# How a Small Helical Binder Meets a Panacea Domain

The target is a Panacea domain-containing protein from Bacillota; the sequence may be one domain of it.

Target sequence: MYNVLDICNYIILYCRKKGYEITNLRLQKILYFVQAFFLQETDAPCFNADIEAWDLGPVVPDAYHFFKKFGASPLRVDNQFILSKILEEDRNRINEVVDLLSSYTTYQLVNITHNQKPWKKNYQHYENNKISIEDMRSFVAHGKEK

The binder is a minibinder of 71 residues.

Starting design: NKFIKIIEKELKKAKKFDPKILEKIKTKTGLMILIIVSDEEEKKEFIKDLKEFNAEELLERLKELKEYLEQ

The two are predicted to dock like this:
Amino acid sequence: MYNVLDICNYIILYCRKKGYEITNLRLQKILYFVQAFFLQETDAPCFNADIEAWDLGPVVPDAYHFFKKFGASPLRVDNQFILSKILEEDRNRINEVVDLLSSYTTYQLVNITHNQKPWKKNYQHYENNKISIEDMRSFVAHGKEK
Amino acid sequence: NKFIKIIEKELKKAKKFDPKILEKIKTKTGLMILIIVSDEEEKKEFIKDLKEFNAEELLERLKELKEYLEQ
């Protein structure tokens, strides 16, 4: 399991390299799908931070508050970020998510998450309810035979 | 859906699948199902046995997924 800010910086780095839009709102949708994809593919979470159900979909509050200083502007990588903190295989998994999501606008991603059970189950107006790892596991499918 | 078409083209273009190429296509298919299929029980059915598929089985699963999404 990785520190979520290291994952954030990697996502930002990769998005900027590819010319993909990357804002705080979009980062939160990417983090949600990265976590879900890791659970689906490896049966283990990618990062060790909580996910909550907010008005505009799933949010990782630790990442949201850290990047709040950019407002709605494009994000930038921390100059001290070290790429080798993340294993190449896991970077490849993150790249697959980011590349596929690049076909969607940020608000299309919000709409997709609004239709998925993890958000729908936990969202209440004026509350920031946690989306548990167990809710995420129940939603994802594992390709193993059993 | 445009992701299904992309995956189908990649699979059909290959005259002979290297096991590594097939595994990459399966991984992309699993990610697409995660994003596109909202119902968790249907998602589980589409993902089921995916990692064990040969190329022909994967094409058939993609065809089933297309039909499901067109309902």
């Amino acid at each position: 399991m990785y520190n979520v800010l290291d994952i954030c910086n990697y996502i930002i780095l990769y998005c900027r390299k590819k010319g993909y839009e990357i804002t705080n709102l979009r980062l939160q949708k990417i983090l949600y799908f990265v976590q879900a994809f890791f659970l689906q593919e490896t049966d283990a979470p990618c990062f060790n931070a909580d996910i909550e159900a907010w008005d505009l979909g799933p949010v990782v509050p630790d990442a949201y508050h850290f990047f709040k200083k950019f407002g709605a502007s494009p994000l930038r990588v921390d100059n001290q970020f070290i790429l080798s903190k993340i294993l190449e295989e896991d970077r490849n998994r993150i790249n697959e998510v980011v590349d596929l999501l690049s076909s969607y606008t940020t608000y299309q991603l919000v709409n997709i998450t609004h239709n998925q059970k993890p958000w729908k189950k936990n969202y209440q107006h004026y509350e920031n309810n946690k989306i548990s790892i167990e809710d995420m596991r129940s939603f994802v499918a594992h390709g193993k035979e059993k | 859906n445009k992701f299904i078409k992309i995956i189908e083209k990649e699979l059909k273009k290959a005259k002979k699948f290297d096991p590594k190429i097939l595994e990459k296509i399966k991984t992309k298919t699993g990610l697409m199902i995660l994003i596109i299929v909202s119902d968790e029980e249907e998602k589980k059915e589409f993902i089921k046995d995916l990692k064990e598929f040969n190329a022909e089985e994967l094409l058939e699963r993609l065809k089933e997924l297309k039909e499901y999404l067109e309902q």

## The site and the starting contacts

Where does the binder sit? Its helix 2 lies against a greasy patch of the target built from F33, A36, F37, V97, L100 and L101, with the acidic residues E41 and E96 close by. L31, L34 and I35 supply most of the greasy contact, and the backbones of L34 and I35 hydrogen-bond to target Q116. Helix 3 faces K117 and the stretch from F139 to A141, near the target's C-terminus. F3, on helix 1, reaches L100, S103 and Y104.

How are designs judged? Structures and outcomes alike are computed: a structure prediction model's interface score, not an assay, decides each one. Each design below is compared with the incumbent, the best so far.

## Helix 2 on the greasy patch

What if the center of helix 2 turns polar? The edits are K2G/L31N/K44W. In the incumbent, L31 rests on F37, E96, V97 and L100 of the target, while K2 and K44 only graze S103 and A141.

Result: The predicted effect is strongly negative, and the incumbent stays. The model no longer places the binder with confidence, so there are no new contacts to read. Asparagine's polarity probably suits this greasy patch poorly, though the three edits are not separated.

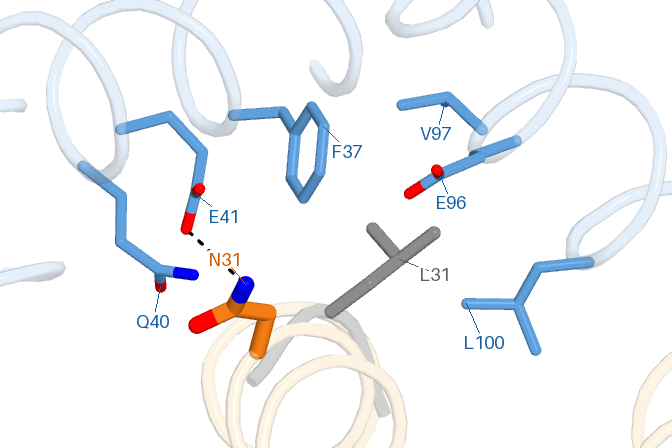
Close-up of L31N near target residues F37, E96, V97 and L100, with the old side chain gray, the new one orange and the target blue. Each close-up shows one of several predicted models, with close polar atoms joined by dashes; the text follows the consensus of the predictions, so the two can differ.

Can a glycine facing the target's acidic side be put to use? The edits are G30R/E67K. G30 offers only a backbone hydrogen bond to Q40, and E67, on helix 4, has no steady contact.

Result: Predicted affinity rises, and this design becomes the incumbent. R30 keeps the backbone bond and adds a salt bridge with target E41, a likely reason for the gain. K67 still touches nothing steadily. Elsewhere L34 gains V140, while K51 loses E41 and G143.

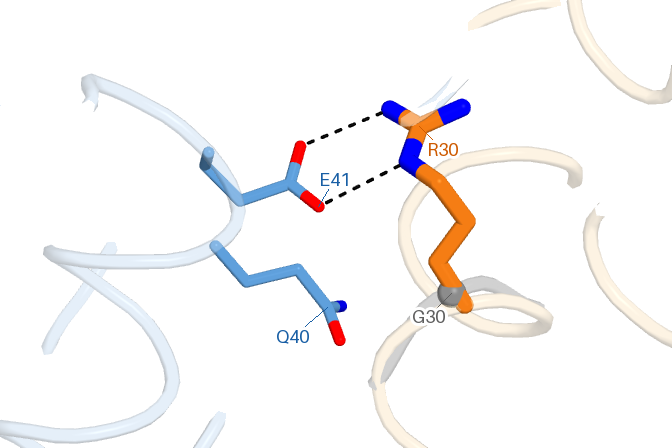
Close-up of G30R beside target residues Q40 and E41.

Does the patch accept an acid and a smaller polar residue? The edits are L31E/I35T/I36L. L31 has its four contacts, I35 sits against F33, L100, L101 and Y104, and I36 lightly meets Y104.

Result: These edits are expected to hurt badly, and the incumbent stays. Confidence in the binder's placement is lost. A negative charge at 31 would face greasy residues and E96, which probably contributes, but the edits came together.

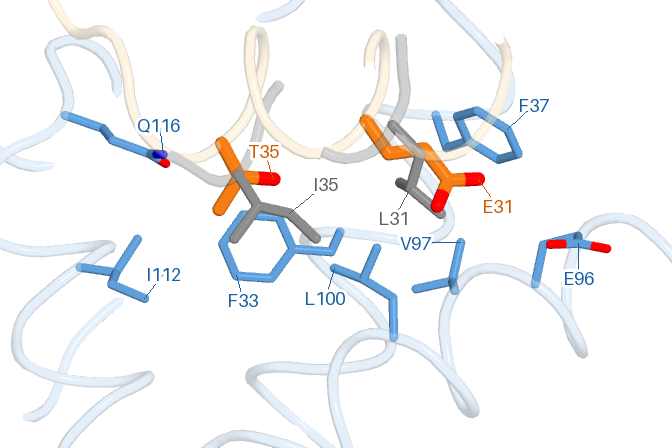
Close-up of I35T and L31E, laid onto the earlier design's pose, near target residues F33, F37, E96, L100 and Q116.

What if position 35 is trimmed and position 38 enlarged? The edits are M32R/I35V/S38F. M32 has slight contact with L100, I35 is as before, and S38 makes light contact with N115, Q116 and F139.

Result: The predicted effect is close to neutral, so the incumbent stays. V35 keeps F33, L100, L101 and the backbone bond to Q116, swapping Y104 for I112. F38 settles against I112, N115 and Q116, but F3 loses L100 and S103. Those gains and losses may roughly cancel.

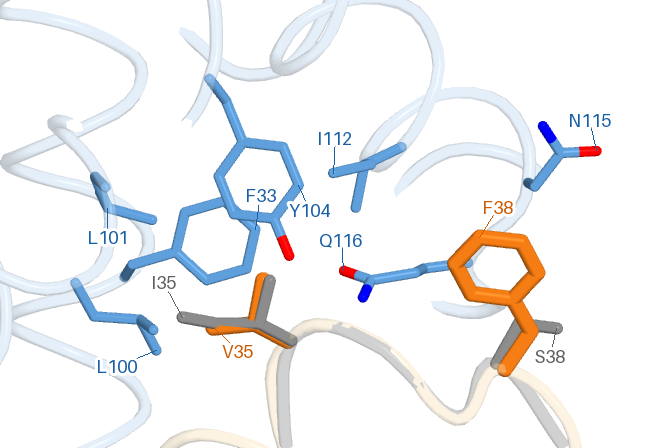
Close-up of I35V and S38F near target residues F33, L100, L101, I112, N115 and Q116.

## Helix 3 and its neighbors

Would helix 3 do better with greasy side chains? The edits are E40L/K43M/E52D. E40 forms a salt bridge with target K117 and touches F139; K43 lies along F139, V140 and A141; E52 has no steady contact.

Result: Predicted affinity falls, and the incumbent stays. L40 meets F139 and V140 but cannot pair with K117, M43 makes no steady contact, and D52 remains idle. The lost salt bridge is a plausible cause, not an isolated one.

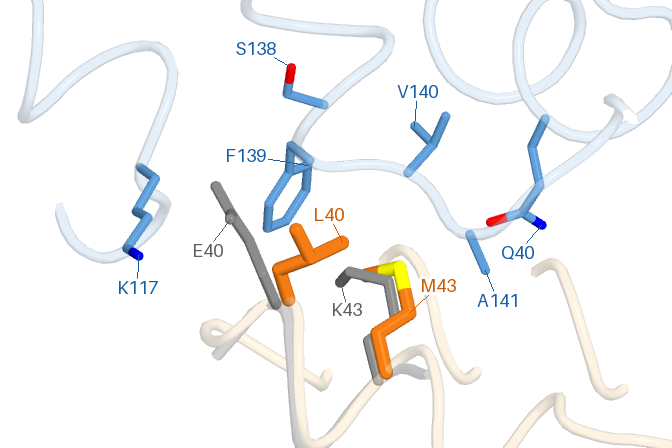
Close-up of E40L and K43M near target residues K117, F139, V140 and A141.

Is aspartate, shorter than glutamate, tolerated at position 31? The edits are L31D/K43T. L31 still covers F37, E96, V97 and L100, and K43 still lies along F139, V140 and A141.

Result: The design is expected to fare far worse, and the incumbent stays. Its pose is not confident. As with glutamate, a charge among greasy residues and near E96 is the likely problem, although K43T may share the blame.

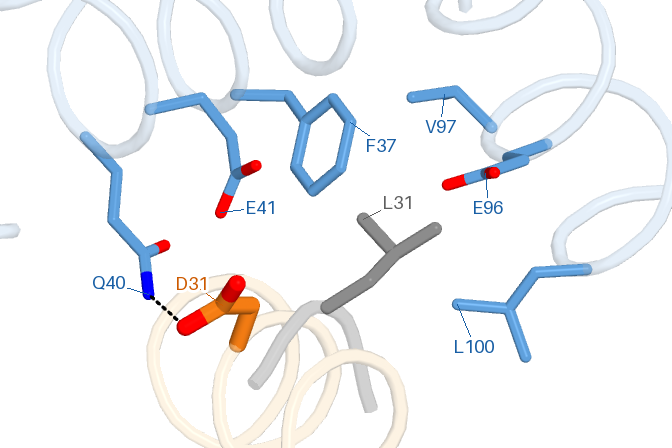
Close-up of L31D near target residues F37, E96, V97 and L100.

What does a lysine do at position 34? The edits are K2E/L34K/V37T. L34 touches A36, F37, F139 and V140, and its backbone bonds to Q116. K2 and V37 make only light contact, with S103 and F139.

Result: The predicted effect is strongly negative, and the incumbent stays. Again the model cannot settle on a placement. Lysine's charge probably fits poorly among A36, F37 and F139, but the other edits cannot be ruled out.

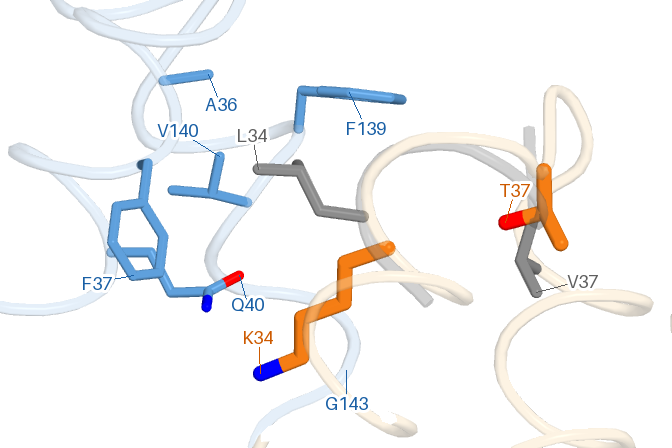
Close-up of L34K and V37T near target residues A36, F37, F139 and V140.

What about a longer greasy side chain at position 27? The edits are T27M/E42V/K51H. T27 touches F37; E42 and K51 have no steady contact.

Result: These edits are expected to help, and this design becomes the incumbent. M27 reaches both F37 and E96, while V42 and H51 gain nothing steady. Elsewhere the K44 side chain now hydrogen-bonds to the backbone of S138 and touches A141, which K43 gives up. The larger M27 may contribute through its added contact.

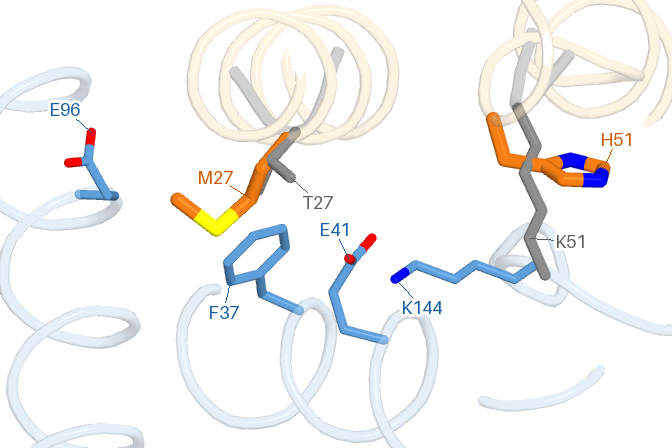
Close-up of T27M and K51H near target residues F37, E41, E96 and K144.

## Helix 2 again, with helix 1 and the loop

Can position 34 hold a tyrosine? The edits are M32K/L34Y/I36L. L34 now touches A36, F37, Q40, F139 and V140, with its backbone bond to Q116. M32 and I36 graze L100 and Y104.

Result: Predicted affinity falls sharply, and the incumbent stays. Y34 gains F33 and a hydrogen bond to target Y32 and keeps the backbone bond, but loses F37 and Q40. K32 rests on L100, L36 changes little, and K44 loses S138 and A141. Tyrosine's bulk may disturb the fit.

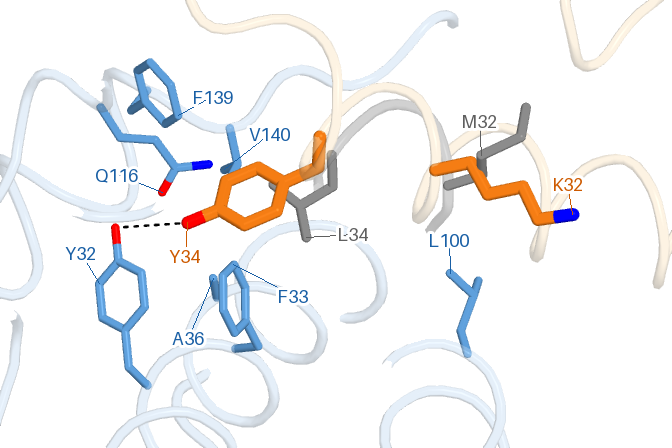
Close-up of L34Y and M32K near target residues Y32, F33, A36, L100, F139 and V140.

Does branching matter at position 34? The edits are F3Q/L34I/H51W. F3 touches L100, S103 and Y104, L34 is as before, and H51 has no steady contact.

Result: The predicted effect is negative, and the incumbent stays. I34 keeps F37, Q40 and the backbone bond and gains F33, but loses A36, F139 and V140. Q3 holds L100 and hydrogen-bonds to S103, and W51 newly meets Q40, H142 and G143. The poorer cover from I34 may outweigh these additions.

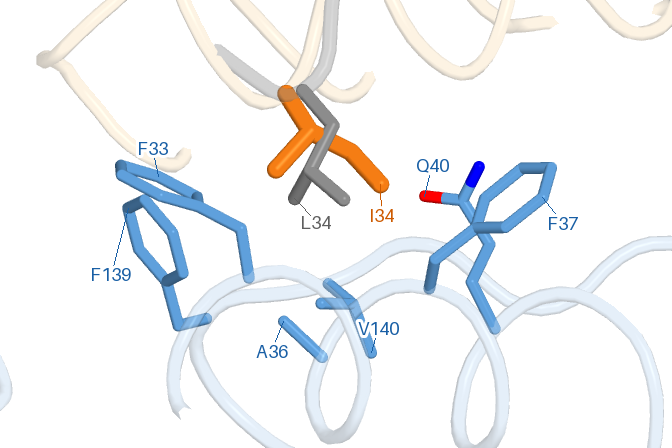
Close-up of L34I near target residues F33, A36, F37, Q40, F139 and V140.

Are leucine at 35 and a neutral residue at 30 acceptable? The edits are R30Q/I35L/K43R. R30 pairs with E41, I35 sits on F33, L100 and L101, and K43 touches F139.

Result: The design is expected to do much worse, and the incumbent stays. L35 keeps all three contacts, R43 only skims F139 and H142, and Q30 touches Q40 but has no charge to pair with E41. That lost salt bridge is a likely contributor.

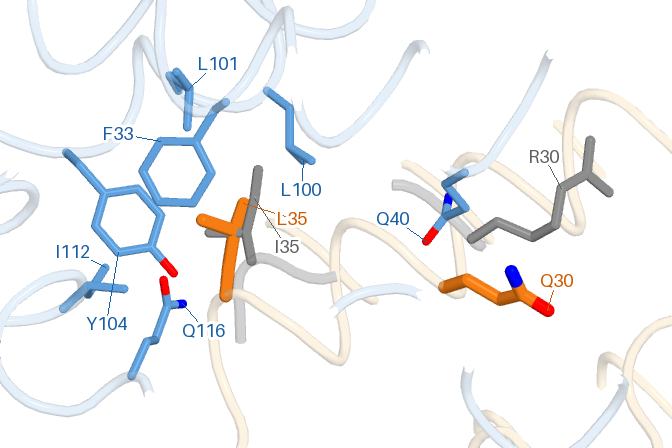
Close-up of I35L and R30Q near target residues F33, Q40, L100 and L101.

How much bulk fits at position 35? The edits are F3Y/K28L/I35W. F3 touches L100, S103 and Y104, K28 lies against E96, and I35 covers F33, L100 and L101.

Result: Predicted affinity drops by a large margin, and the incumbent stays. No placement is confident. Tryptophan is probably too large here, while K28L also removes a positive charge near E96; the two effects are not separated.

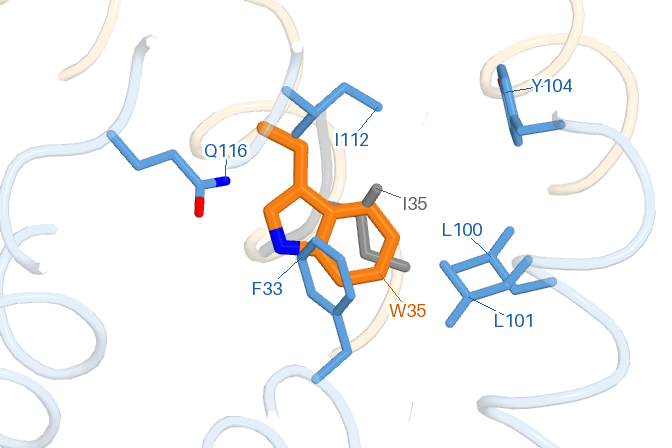
Close-up of I35W near target residues F33, L100, L101, Y104, I112 and Q116.

Can the positive charges at 28 and 30 be rearranged? The edits are K28R/R30N. K28 lies against E96, and R30 pairs with E41.

Result: The predicted effect is strongly negative, and the incumbent stays. The placement becomes uncertain. N30 cannot form a salt bridge with E41, which probably matters; K28R keeps its charge, so charge alone would not explain any harm from that edit.

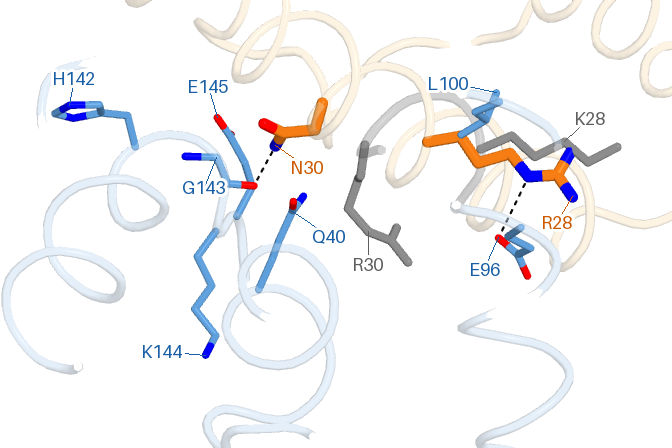
Close-up of R30N and K28R near target residues Q40, E96 and L100.

Do conservative swaps preserve the interface? The edits are R30K/L31I/L34M. R30 pairs with E41, L31 has its usual four contacts, and L34 has its five plus the backbone bond.

Result: These edits are expected to hurt, and the incumbent stays. K30 keeps the salt bridge and I31 keeps every contact. M34 holds A36 and F37 and gains F33, but loses Q40, F139, V140 and the bond to Q116. K44 also loses S138 and A141. The weaker cover at 34 is the clearest visible change.

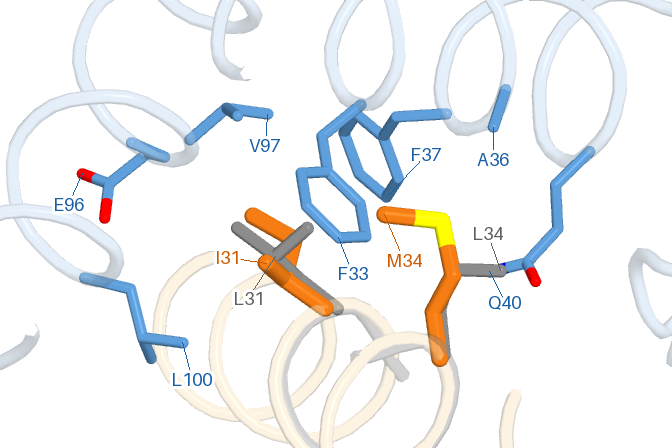
Close-up of L34M and L31I near target residues F33, A36, F37, E96, V97 and L100.

## The charged rim, then both flanks

What if the charges around the patch change? The edits are K24Y/K28E/E40W. K24 forms a salt bridge with E96, K28 lies against E96, and E40 pairs with K117 and touches F139.

Result: Predicted affinity falls steeply, and the incumbent stays. Y24 hydrogen-bonds to E96, but E28 brings a like charge close to it, and W40 has no steady contact. K44 loses S138 and A141. Repulsion at E96 is a likely part of the loss.

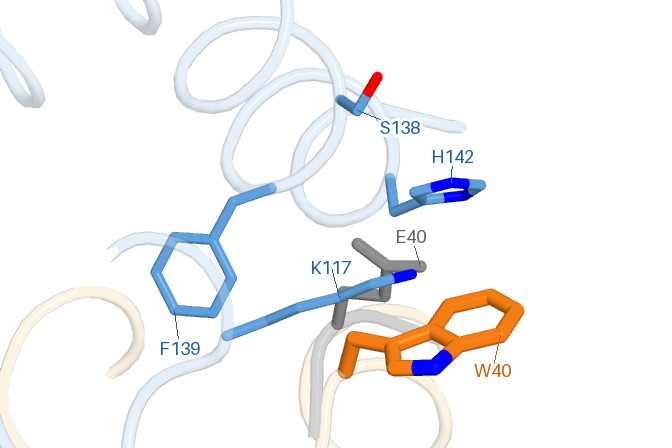
Close-up of E40W near target residues K117, S138, F139 and H142.

Can three positions become small or greasy together? The edits are F3V/I35V/K43L. F3 touches L100, S103 and Y104, I35 covers F33, L100 and L101, and K43 touches F139.

Result: The predicted effect is positive, and this design becomes the incumbent. V3 keeps only L100, V35 keeps all three contacts, and L43 touches F139 and A141. Leucine's greasy character may suit that pair, though no single edit is shown to be responsible.

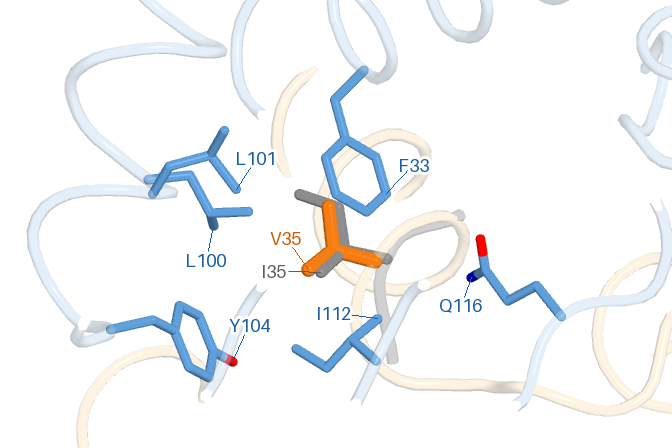
Close-up of I35V near target residues F33, L100, L101, Y104, I112 and Q116.

Does histidine suit position 34? The edits are L34H/S38Q. L34 has its five contacts and backbone bond, and S38 touches N115.

Result: The design is expected to be far weaker, and the incumbent stays. H34 keeps the backbone bond, F139 and V140 but loses A36, F37 and Q40; Q38 still touches N115. K28 gains a salt bridge with E96, while K44 loses S138 and A141. Histidine is more polar than leucine, a likely handicap here.

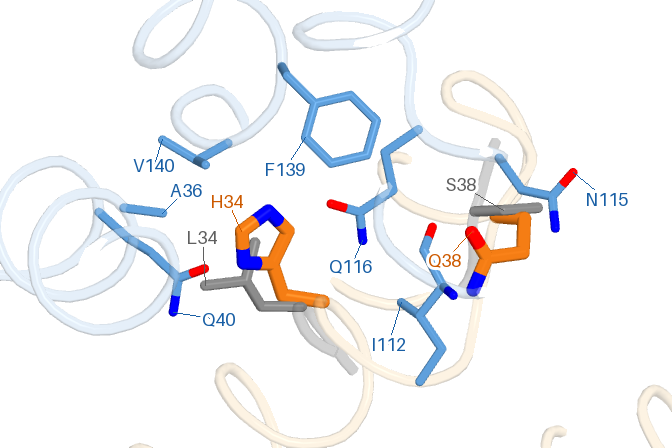
Close-up of L34H and S38Q near target residues A36, Q40, N115, Q116, F139 and V140.

Can phenylalanine replace L31 while position 35 becomes acidic? The edits are L31F/V35D. L31 covers F37, E96, V97 and L100; V35 covers F33, L100 and L101.

Result: The predicted effect is strongly negative, and the incumbent stays. The binder has no dependable placement. D35 would set a charge among greasy residues, a probable cause, which leaves L31F untested by itself.

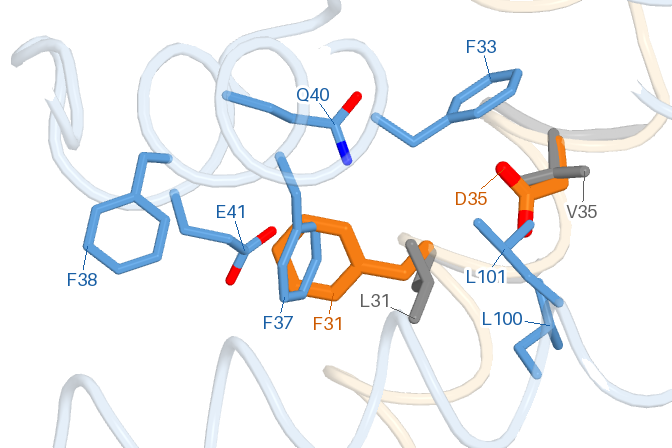
Close-up of L31F and V35D, laid onto the earlier design's pose, near target residues F33, F37, L100 and L101.

Is methionine a fair stand-in for L31? The edits are L31M/V37E/I47N. L31 has its four contacts, V37 grazes Q116 and F139, and I47 touches A141.

Result: Predicted affinity falls heavily, and the incumbent stays. M31 keeps F37, V97 and L100 but loses E96, E37 touches nothing steadily, and N47 still meets A141. K28 loses E96 and K44 loses A141. The contacts do not single out a cause.

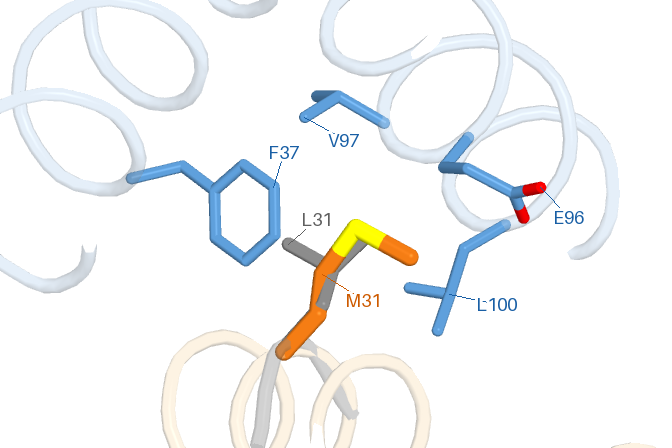
Close-up of L31M near target residues F37, E96, V97 and L100.

## What this target wants from a binder

Which design finishes best? It is the F3V/I35V/K43L design, which also carries G30R/E67K and T27M/E42V/K51H. It is predicted to be far better than the start, with a confident modelled interface.

Final design: NKVIKIIEKELKKAKKFDPKILEKIKMKTRLMILVIVSDEEVLKEFIKDLHEFNAEELLERLKELKKYLEQ

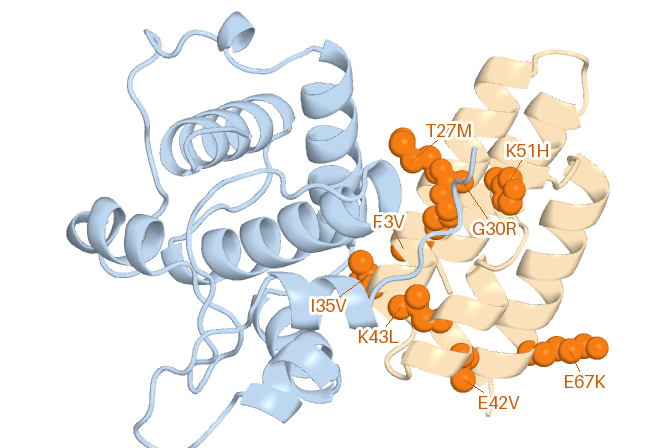
The whole final complex, with the target pale blue, the binder pale orange and the side chains that differ from the start shown as orange spheres.

Which positions carry the interface? The predictions favor leucine at 31 and 34, against the greasy patch. Every replacement tried there sits in a losing design, polar, charged or greasy, though always with other edits. Position 35 favors valine or isoleucine; designs with threonine, aspartate, leucine or tryptophan all lose.

Where does charge help? Arginine at 30 pairs with E41. Lysine keeps that pairing, yet its design still loses alongside other edits. Lysines at 24 and 28 suit E96, and the predictions advise against an acid at 28.

What suits helix 3 and the flanks? Leucine at 43 is favored beside F139 and A141, while methionine, threonine and arginine appear in losing designs. Glutamate at 40 is favored over leucine or tryptophan, and K44 can bond to the backbone of S138. Methionine at 27 and valine at 3 belong to improved designs, but their own shares are unknown.

What should be avoided? Mainly polar or charged side chains at 31, 34 and 35. Extra contacts alone are also a poor guide: W51 gains several in a design that is still predicted to be worse.